Nanobody mutation log: a bacterial nuclear transport factor 2 family protein

The most distinctive feature of this site is a phenylalanine on a β-strand of the target, a bacterial protein of the nuclear transport factor 2 family. The strand lies beside a helix rich in small and greasy residues, and the starting nanobody touched both. Structures and effects alike were computed, not measured: each effect came from comparing how a structure prediction model scored the interfaces. Whether any of these designs really binds is unknown.

Target sequence: MTTAPVQVLQALLANPRDLANVKSVTTPDVTYVSLSEDNPELKRYLPWTGTNTGPEAIGRAFEGIGRAWETKAFEVREVIEQGDKVAMFGSFTYRGRQSGQEITSPFSLLAKLRDGKIHYLQFLEDTFGTSGTLGRPRS

Starting nanobody: DVQLQASGGGSVQAGGSLRLSCVASQNINTFFTLGWYRQVPGSQRERVALISSGRIEYAGSVEGRFTISRDNAKNSIYLQMNNLKPEDSAVYYCRARLILDYWGQGTQVTVSS

Predicted complex (target, then binder):
Amino acid sequence: MTTAPVQVLQALLANPRDLANVKSVTTPDVTYVSLSEDNPELKRYLPWTGTNTGPEAIGRAFEGIGRAWETKAFEVREVIEQGDKVAMFGSFTYRGRQSGQEITSPFSLLAKLRDGKIHYLQFLEDTFGTSGTLGRPRS
Amino acid sequence: DVQLQASGGGSVQAGGSLRLSCVASQNINTFFTLGWYRQVPGSQRERVALISSGRIEYAGSVEGRFTISRDNAKNSIYLQMNNLKPEDSAVYYCRARLILDYWGQGTQVTVSS
């Protein structure tokens, strides 16, 4: 009868740059933690990182990722559900759009739901590996 | 890497039935969209049937005649095609998507008058 937590997270991931879709599956006050919770050095290269609030922040993060990298593979290998929580583990492969370099990184996602919508989302990856595929900061 | 293997195509007379199968290399519960598309030479692939988040959609031309289903234990997606018509002749491709689209290699369906 109700949508399972994994299905809500999948709906988000299927169209994360579509703000109407993101709003349909998140609370208005959703917390999105992209990589480090607070890392000013990382934020200089990846402005969407850190702790963010609101569905718009999720959209901006995925748009930023799309500007920096082409996604070549995304594999979810494990899904764990318990109550209102769902975790995903797997790997992805990015190609840096400027550098042309590829990296395969592990990832994890933790989503916590409130009333059938995501109110907390955390995404982790191998930032040492992925940062090495970014283009040069200046010409 | 996700791979999809489509099978079950063949030749059949109009009014007949076929069942297409598609086996995924990973757990199909990890995808948001599962589906079947078809293509005739010189045309774009067109949607036949989709499953998204438990909802099922069919193209109008096949509704009532085709049934999409899934078997999570076998990592398989099926398309039961009944009352086939010559205009159903095409290469049929299965699809699985979460962030990226993955497509099967295609299986030919030929319906003779």

Numbering runs sequentially along each chain. The phenylalanine is F74. In the starting model, the binder's I99 rested on it and on the target's L13, while the side chain of Y102 hydrogen-bonded its backbone. Nearby, L98 and F32 of the binder covered the target's helix, and L100 lay against the strand. Each mutant below was built on the current lead, which at first was the starting nanobody.

1. The first mutant was S53D/L100R. S53, in CDR2, only grazed the target's Q7, while L100, in CDR3, lay against T71 and A73. The predicted effect was strongly negative, and the lead was kept. The model gave no reliable placement for the new side chains. One plausible reason is that R100 put a positive charge where a greasy side chain had been, close to the target's K72.

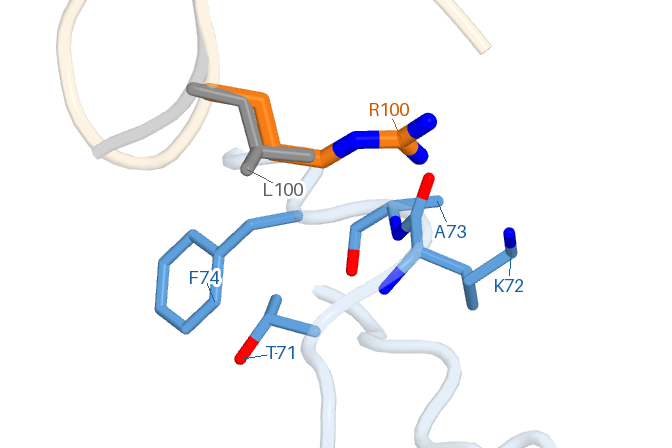
L100R beside the target's T71, K72, A73 and F74, with the old side chain in gray, the new one in orange and the target in blue, laid onto the earlier pose. The close-ups each come from a single predicted structure, whose polar contacts are dashed; the discussion ignores those that don't recur across predictions.

2. Next came F31P/L100Y. F31, in CDR1, made only slight contact with Q10 of the target, and L100 still covered T71 and A73. Again the predicted effect was strongly negative, so the lead stayed. No trustworthy contacts could be read for either new residue. Tyrosine is much bulkier than leucine and may have been too large for the space by the strand, though F31P could also have contributed.

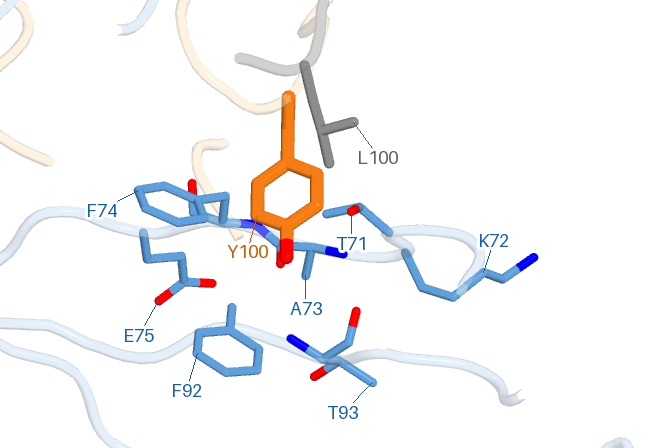
L100Y laid onto the earlier pose, near the target's T71, A73, F74 and F92.

3. S53E/L98D paired the lightly placed S53 with L98, a CDR3 residue that covered the target's Q10 and L13. This too had a strongly negative predicted effect, and the lead did not change. The new interface was not resolved with any confidence. D98 probably suited the spot poorly, since it set a negative charge against greasy L13.

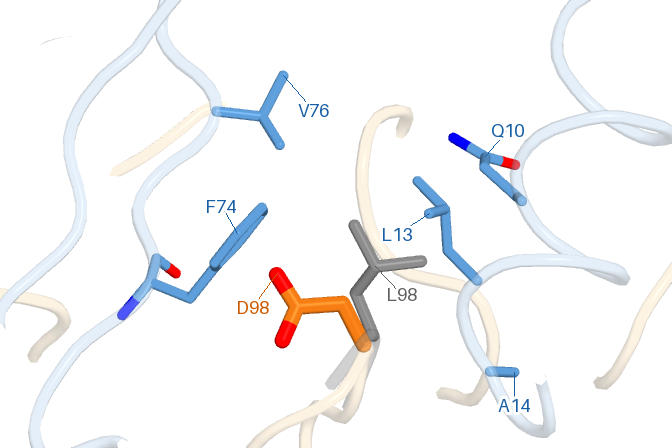
L98D laid onto the earlier pose, near the target's Q10, L13, A14, F74 and V76.

4. F31H/F32Y altered two neighbors in CDR1. F31 touched Q10 only lightly, whereas the ring of F32 sat against the target's Q10, A11 and A14. The predicted effect was negative, and the lead held. Where the new rings would settle was unclear. Tyrosine keeps the aromatic ring but adds a polar hydroxyl, which may be unwelcome beside two alanines.

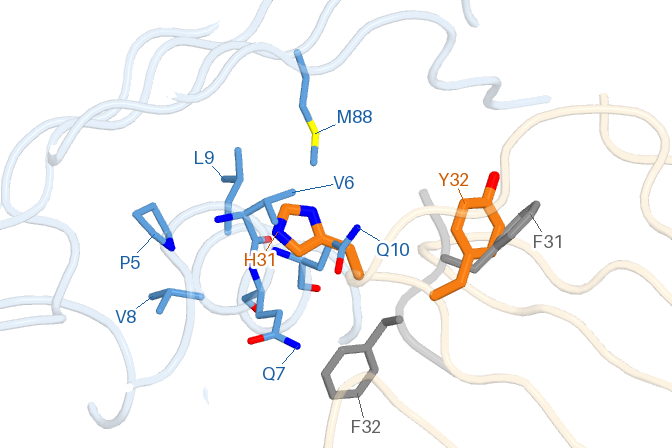
F31H/F32Y laid onto the earlier pose, near the target's V6, Q7, L9 and Q10.

5. L98F/I99T changed two adjacent CDR3 residues: L98, resting on Q10 and L13, and I99, resting on L13 and F74. The predicted effect was strongly negative, leaving the lead in place. The model did not settle on a dependable arrangement. T99 is smaller and more polar than isoleucine, so it probably offered less greasy surface to F74, but L98F may have done harm as well.

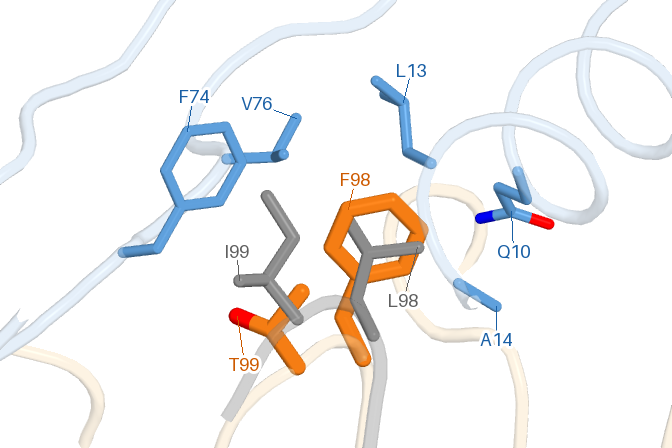
L98F/I99T near the target's Q10, L13, A14, F74 and V76.

6. S53P/R97S joined a CDR2 mutation at the edge of Q7 to one in CDR3, where the side chain of R97 hydrogen-bonded the backbone of the target's A14. The predicted effect was negative, and the lead remained. The new contacts were too uncertain to describe. Serine is far shorter than arginine and may not have reached A14.

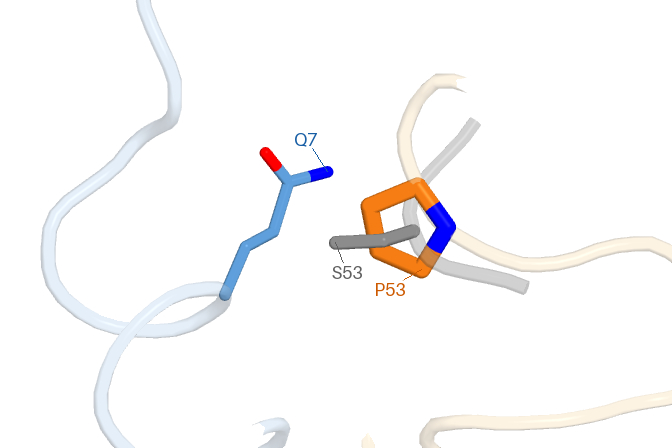
S53P beside the target's Q7.

7. N29D/F32Y/S52R/R97K made four mutations at once. The backbone of N29 hydrogen-bonded Q10, F32 covered Q10, A11 and A14, S52 had no steady contact, and the side chain of R97 held the backbone of A14. The predicted effect was negative, so the lead was retained. No firm pose emerged, and blame cannot be divided among the four. The added hydroxyl of Y32, also present in mutant 4, is one candidate.

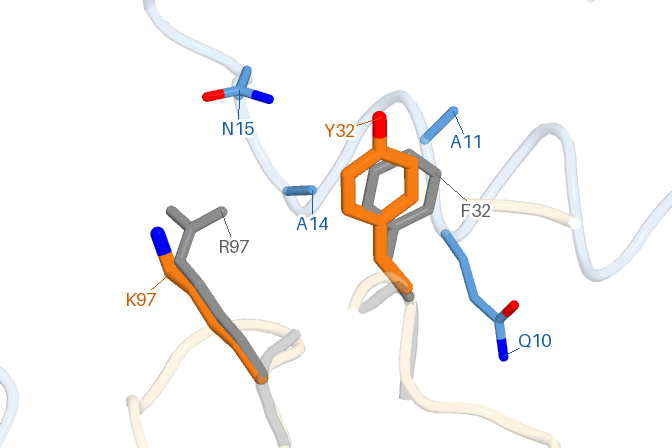
F32Y/R97K laid onto the earlier pose, near the target's Q10, A11, A14 and N15.

8. S53N/L100V returned to two familiar positions: S53 at the edge of Q7, and L100 against T71 and A73. This time the predicted effect was positive, and the mutant became the current lead. V100 now touched T71, K72 and A73, while N53 lightly touched Q7 and A11. V2 gained contact with E75 and L98 with F74, although R97 lost its hydrogen bond to A14. Valine is compact and greasy, which may suit the strand, but the gain belongs to the pair.

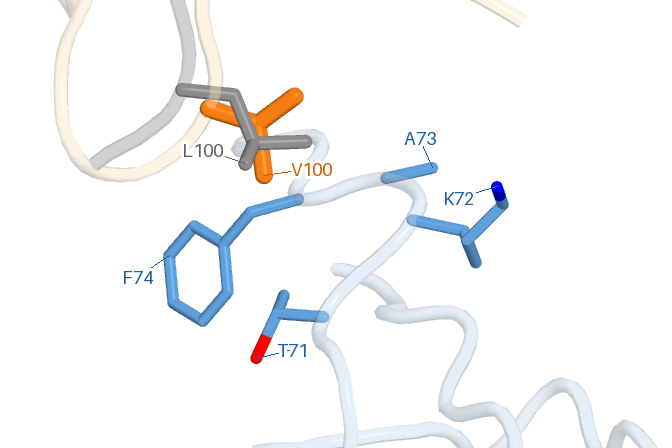
L100V beside the target's T71, K72, A73 and F74.

9. Q26N/N29W/S52R/I99W again made four mutations. The side chain of Q26 hydrogen-bonded the backbone of V76 and also packed there; the backbone of N29 bonded Q10; S52 touched nothing steadily; I99 covered L13 and F74. The predicted effect was positive, and this became the current lead. W99 reached F62, I65, T71 and F74, and W29 lay on V6 and V79 while keeping its backbone bond. N26 kept the bond to V76 and now packed against E75, R52 still had no steady contact, and R97 regained its bond to A14. The large aromatic surface of W99 is a likely contributor, but the four were not separated.

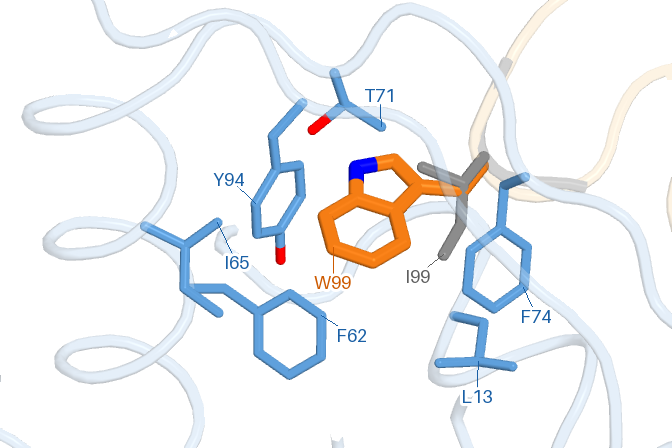
I99W among the target's L13, F62, I65, T71, F74 and Y94.

10. N26H/F32P/W99F/V100I started from that lead. N26 touched E75 and the backbone of V76, F32 covered Q10, A11 and A14, W99 covered F62, I65, T71 and F74, and V100 lay along T71 to F74. The predicted effect was strongly negative, and the lead was kept. Here the contacts could be read: H26 bonded E75, P32 lost A11, F99 lost I65 but gained P16 and a backbone bond to L13, and I100 kept only T71 and A73. L98 exchanged Q10 for V76. Losing the aromatic ring at position 32 may have mattered, yet many contacts survived, so they do not fully explain so large a drop.

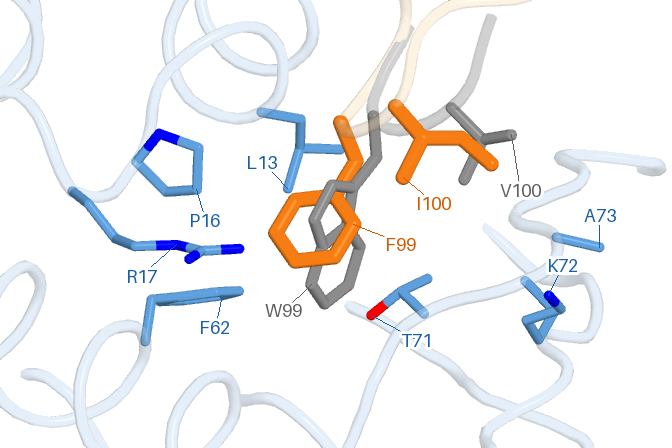
W99F/V100I near the target's L13, P16, F62, T71, K72 and A73.

11. F31Y/F32E/R97K/L98P affected the slight contact of F31 with Q10, the F32 packing on Q10, A11 and A14, the R97 bond to the backbone of A14, and L98, which now covered Q10, L13 and F74. The predicted effect was strongly negative, and the lead stood. The model offered no dependable view of the result. E32 would place a charge against the alanines, a probable cost, though the other three mutations cannot be cleared.

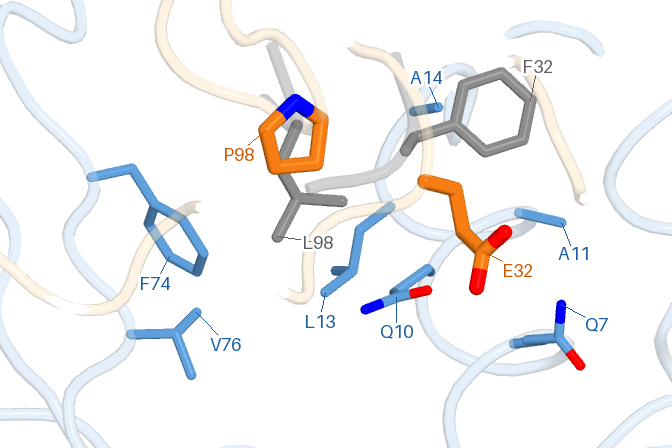
F32E/L98P laid onto the earlier pose, near the target's Q10, A11, L13, A14 and F74.

12. T33I/R97K combined a CDR1 residue without steady target contact and R97, whose side chain bonded the backbone of A14. The predicted effect was positive, making this the current lead. K97 preserved the bond to A14, and I33 still had no steady contact. Elsewhere, N53 packed on Q7 and formed a backbone hydrogen bond to it, and W99 added Y94. Lysine, like arginine, is long and positively charged, which fits the preserved bond; what produced the gain is less clear.

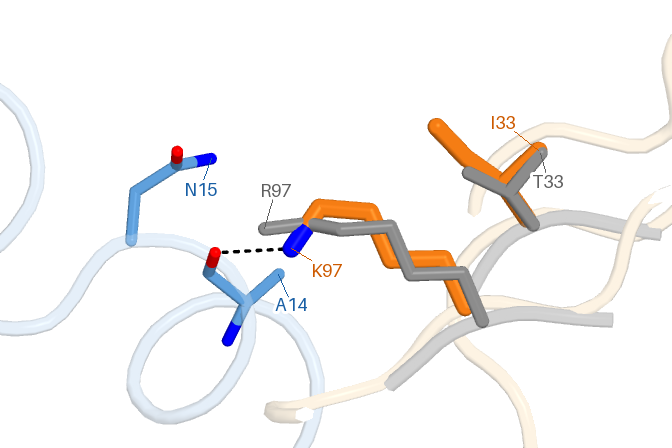
T33I/R97K near the target's A14 and N15.

13. T30I/N53L exchanged two polar residues for greasy ones. T30 packed on V76 and its backbone bonded Q10; N53 packed on Q7 and bonded it through its backbone. The predicted effect was strongly negative, and the lead was unchanged. The new placements were unreliable. L53 may have been a poor partner for polar Q7, but the earlier contacts do not show which mutation cost more.

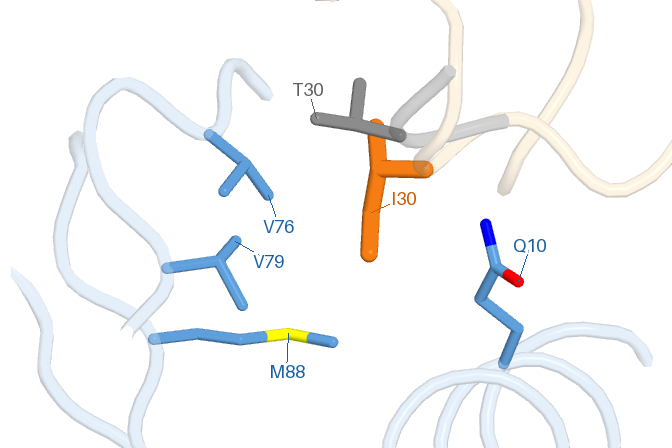
T30I near the target's Q10, V76, V79 and M88.

14. F32L/L98T changed two residues facing the helix: F32 on Q10, A11 and A14, and L98 on Q10, L13 and F74. The predicted effect was strongly negative, so the lead continued. Neither new side chain could be placed with assurance. T98 is smaller and more polar than leucine, which probably weakened its greasy contacts, while F32L removed a ring.

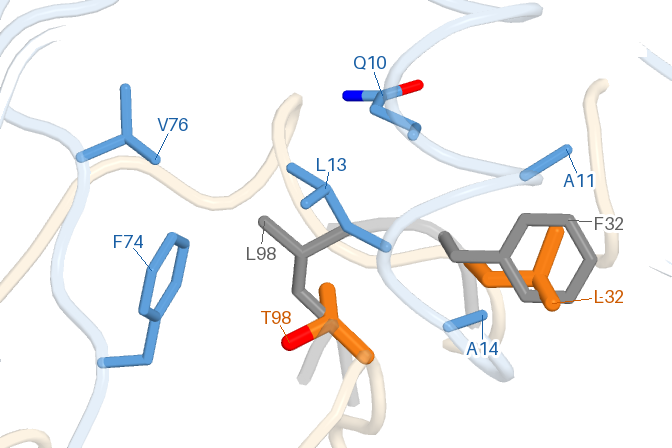
F32L/L98T near the target's Q10, A11, L13, A14 and F74.

15. F32L/L98I kept the same leucine at 32 but put isoleucine at 98. The old residues made the contacts described for mutant 14. The predicted effect was strongly negative once more, and the lead was not replaced. No reliable new contacts were available. Since position 98 stayed greasy here, the lost ring of F32 is a reasonable suspect, though not an isolated one.

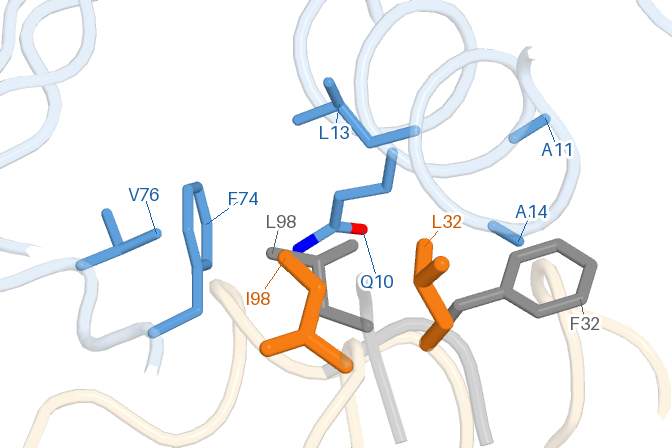
F32L/L98I near the target's Q10, A11, L13, A14 and F74.

16. N26D/F31Y involved N26, whose side chain by now hydrogen-bonded and packed on E75, and F31, at the fringe of Q10. The predicted effect was neutral, and the lead was kept. D26 sat near E75 with a like charge, while Y31 lightly touched Q10 and F74. The repulsion expected at D26 did not show as a clear penalty, and the contacts do not say why.

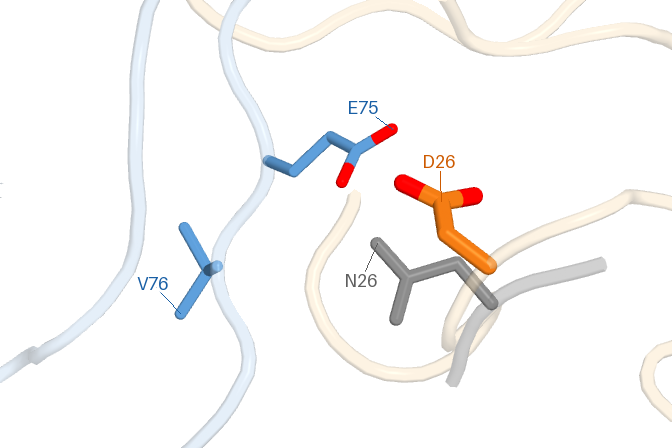
N26D beside the target's E75 and V76.

17. F31L/R55A/L98I/Y102R spanned all three loops. F31 barely met Q10, R55 had no steady contact, L98 covered Q10, L13 and F74, and the side chain of Y102 bonded the backbone of F74. The predicted effect was strongly negative, and the lead survived. The model could not fix the new arrangement. Y102R replaced an aromatic residue with a charged one beside F74, a possible cause that was never tested alone.

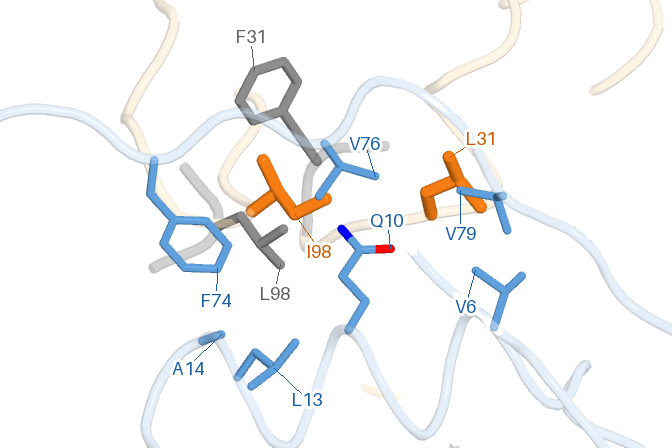
F31L/L98I near the target's V6, Q10, L13, A14, F74 and V79.

The best design overall was therefore mutant 12, predicted to be far better than the starting nanobody, with a confident modelled interface.

Final nanobody: DVQLQASGGGSVQAGGSLRLSCVASNNIWTFFILGWYRQVPGSQRERVALIRNGRIEYAGSVEGRFTISRDNAKNSIYLQMNNLKPEDSAVYYCRAKLWVDYWGQGTQVTVSS

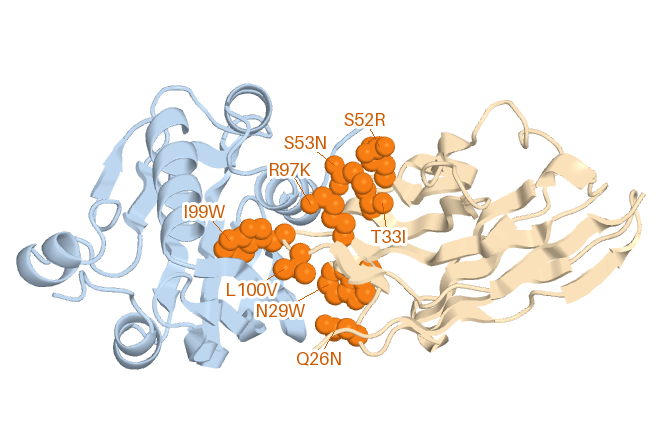
The whole final complex, with the target in pale blue, the binder in pale orange and the side chains that differ from the start as orange spheres.

What this target wants from a binder, as far as the predictions favor anything, is a greasy, well-shaped CDR3 against F74 and the neighboring helix. Position 99 calls for a broad aromatic: tryptophan arrived with a gain, while threonine and phenylalanine appeared in losing combinations. Position 100 favors compact valine. Arginine and tyrosine there accompanied large losses, and isoleucine also lost, though alongside three other mutations. L98 is best left alone, since aspartate, phenylalanine, proline, threonine and isoleucine all came with strongly negative effects, always in company.

In CDR1, F32 should stay phenylalanine over Q10, A11 and A14; tyrosine, proline, glutamate and leucine all featured in losing mutants. Position 29 accepted tryptophan in a winning set, and position 26 seems tolerant, with asparagine and aspartate about equal in the one comparison available.

Around the edges, position 97 wants a long, positively charged side chain that can bond the backbone of A14, and lysine can do this. Position 53 favors asparagine near Q7; aspartate, glutamate, proline and leucine all sat in losing pairs. Y102 is worth keeping for its bond to the backbone of F74, though its only replacement was tested among other mutations. Above all, avoid charge or excess bulk against the strand and the greasy face of the helix. Most mutations were tried together, so these are leanings rather than rules, and single mutations would be the natural way to test them.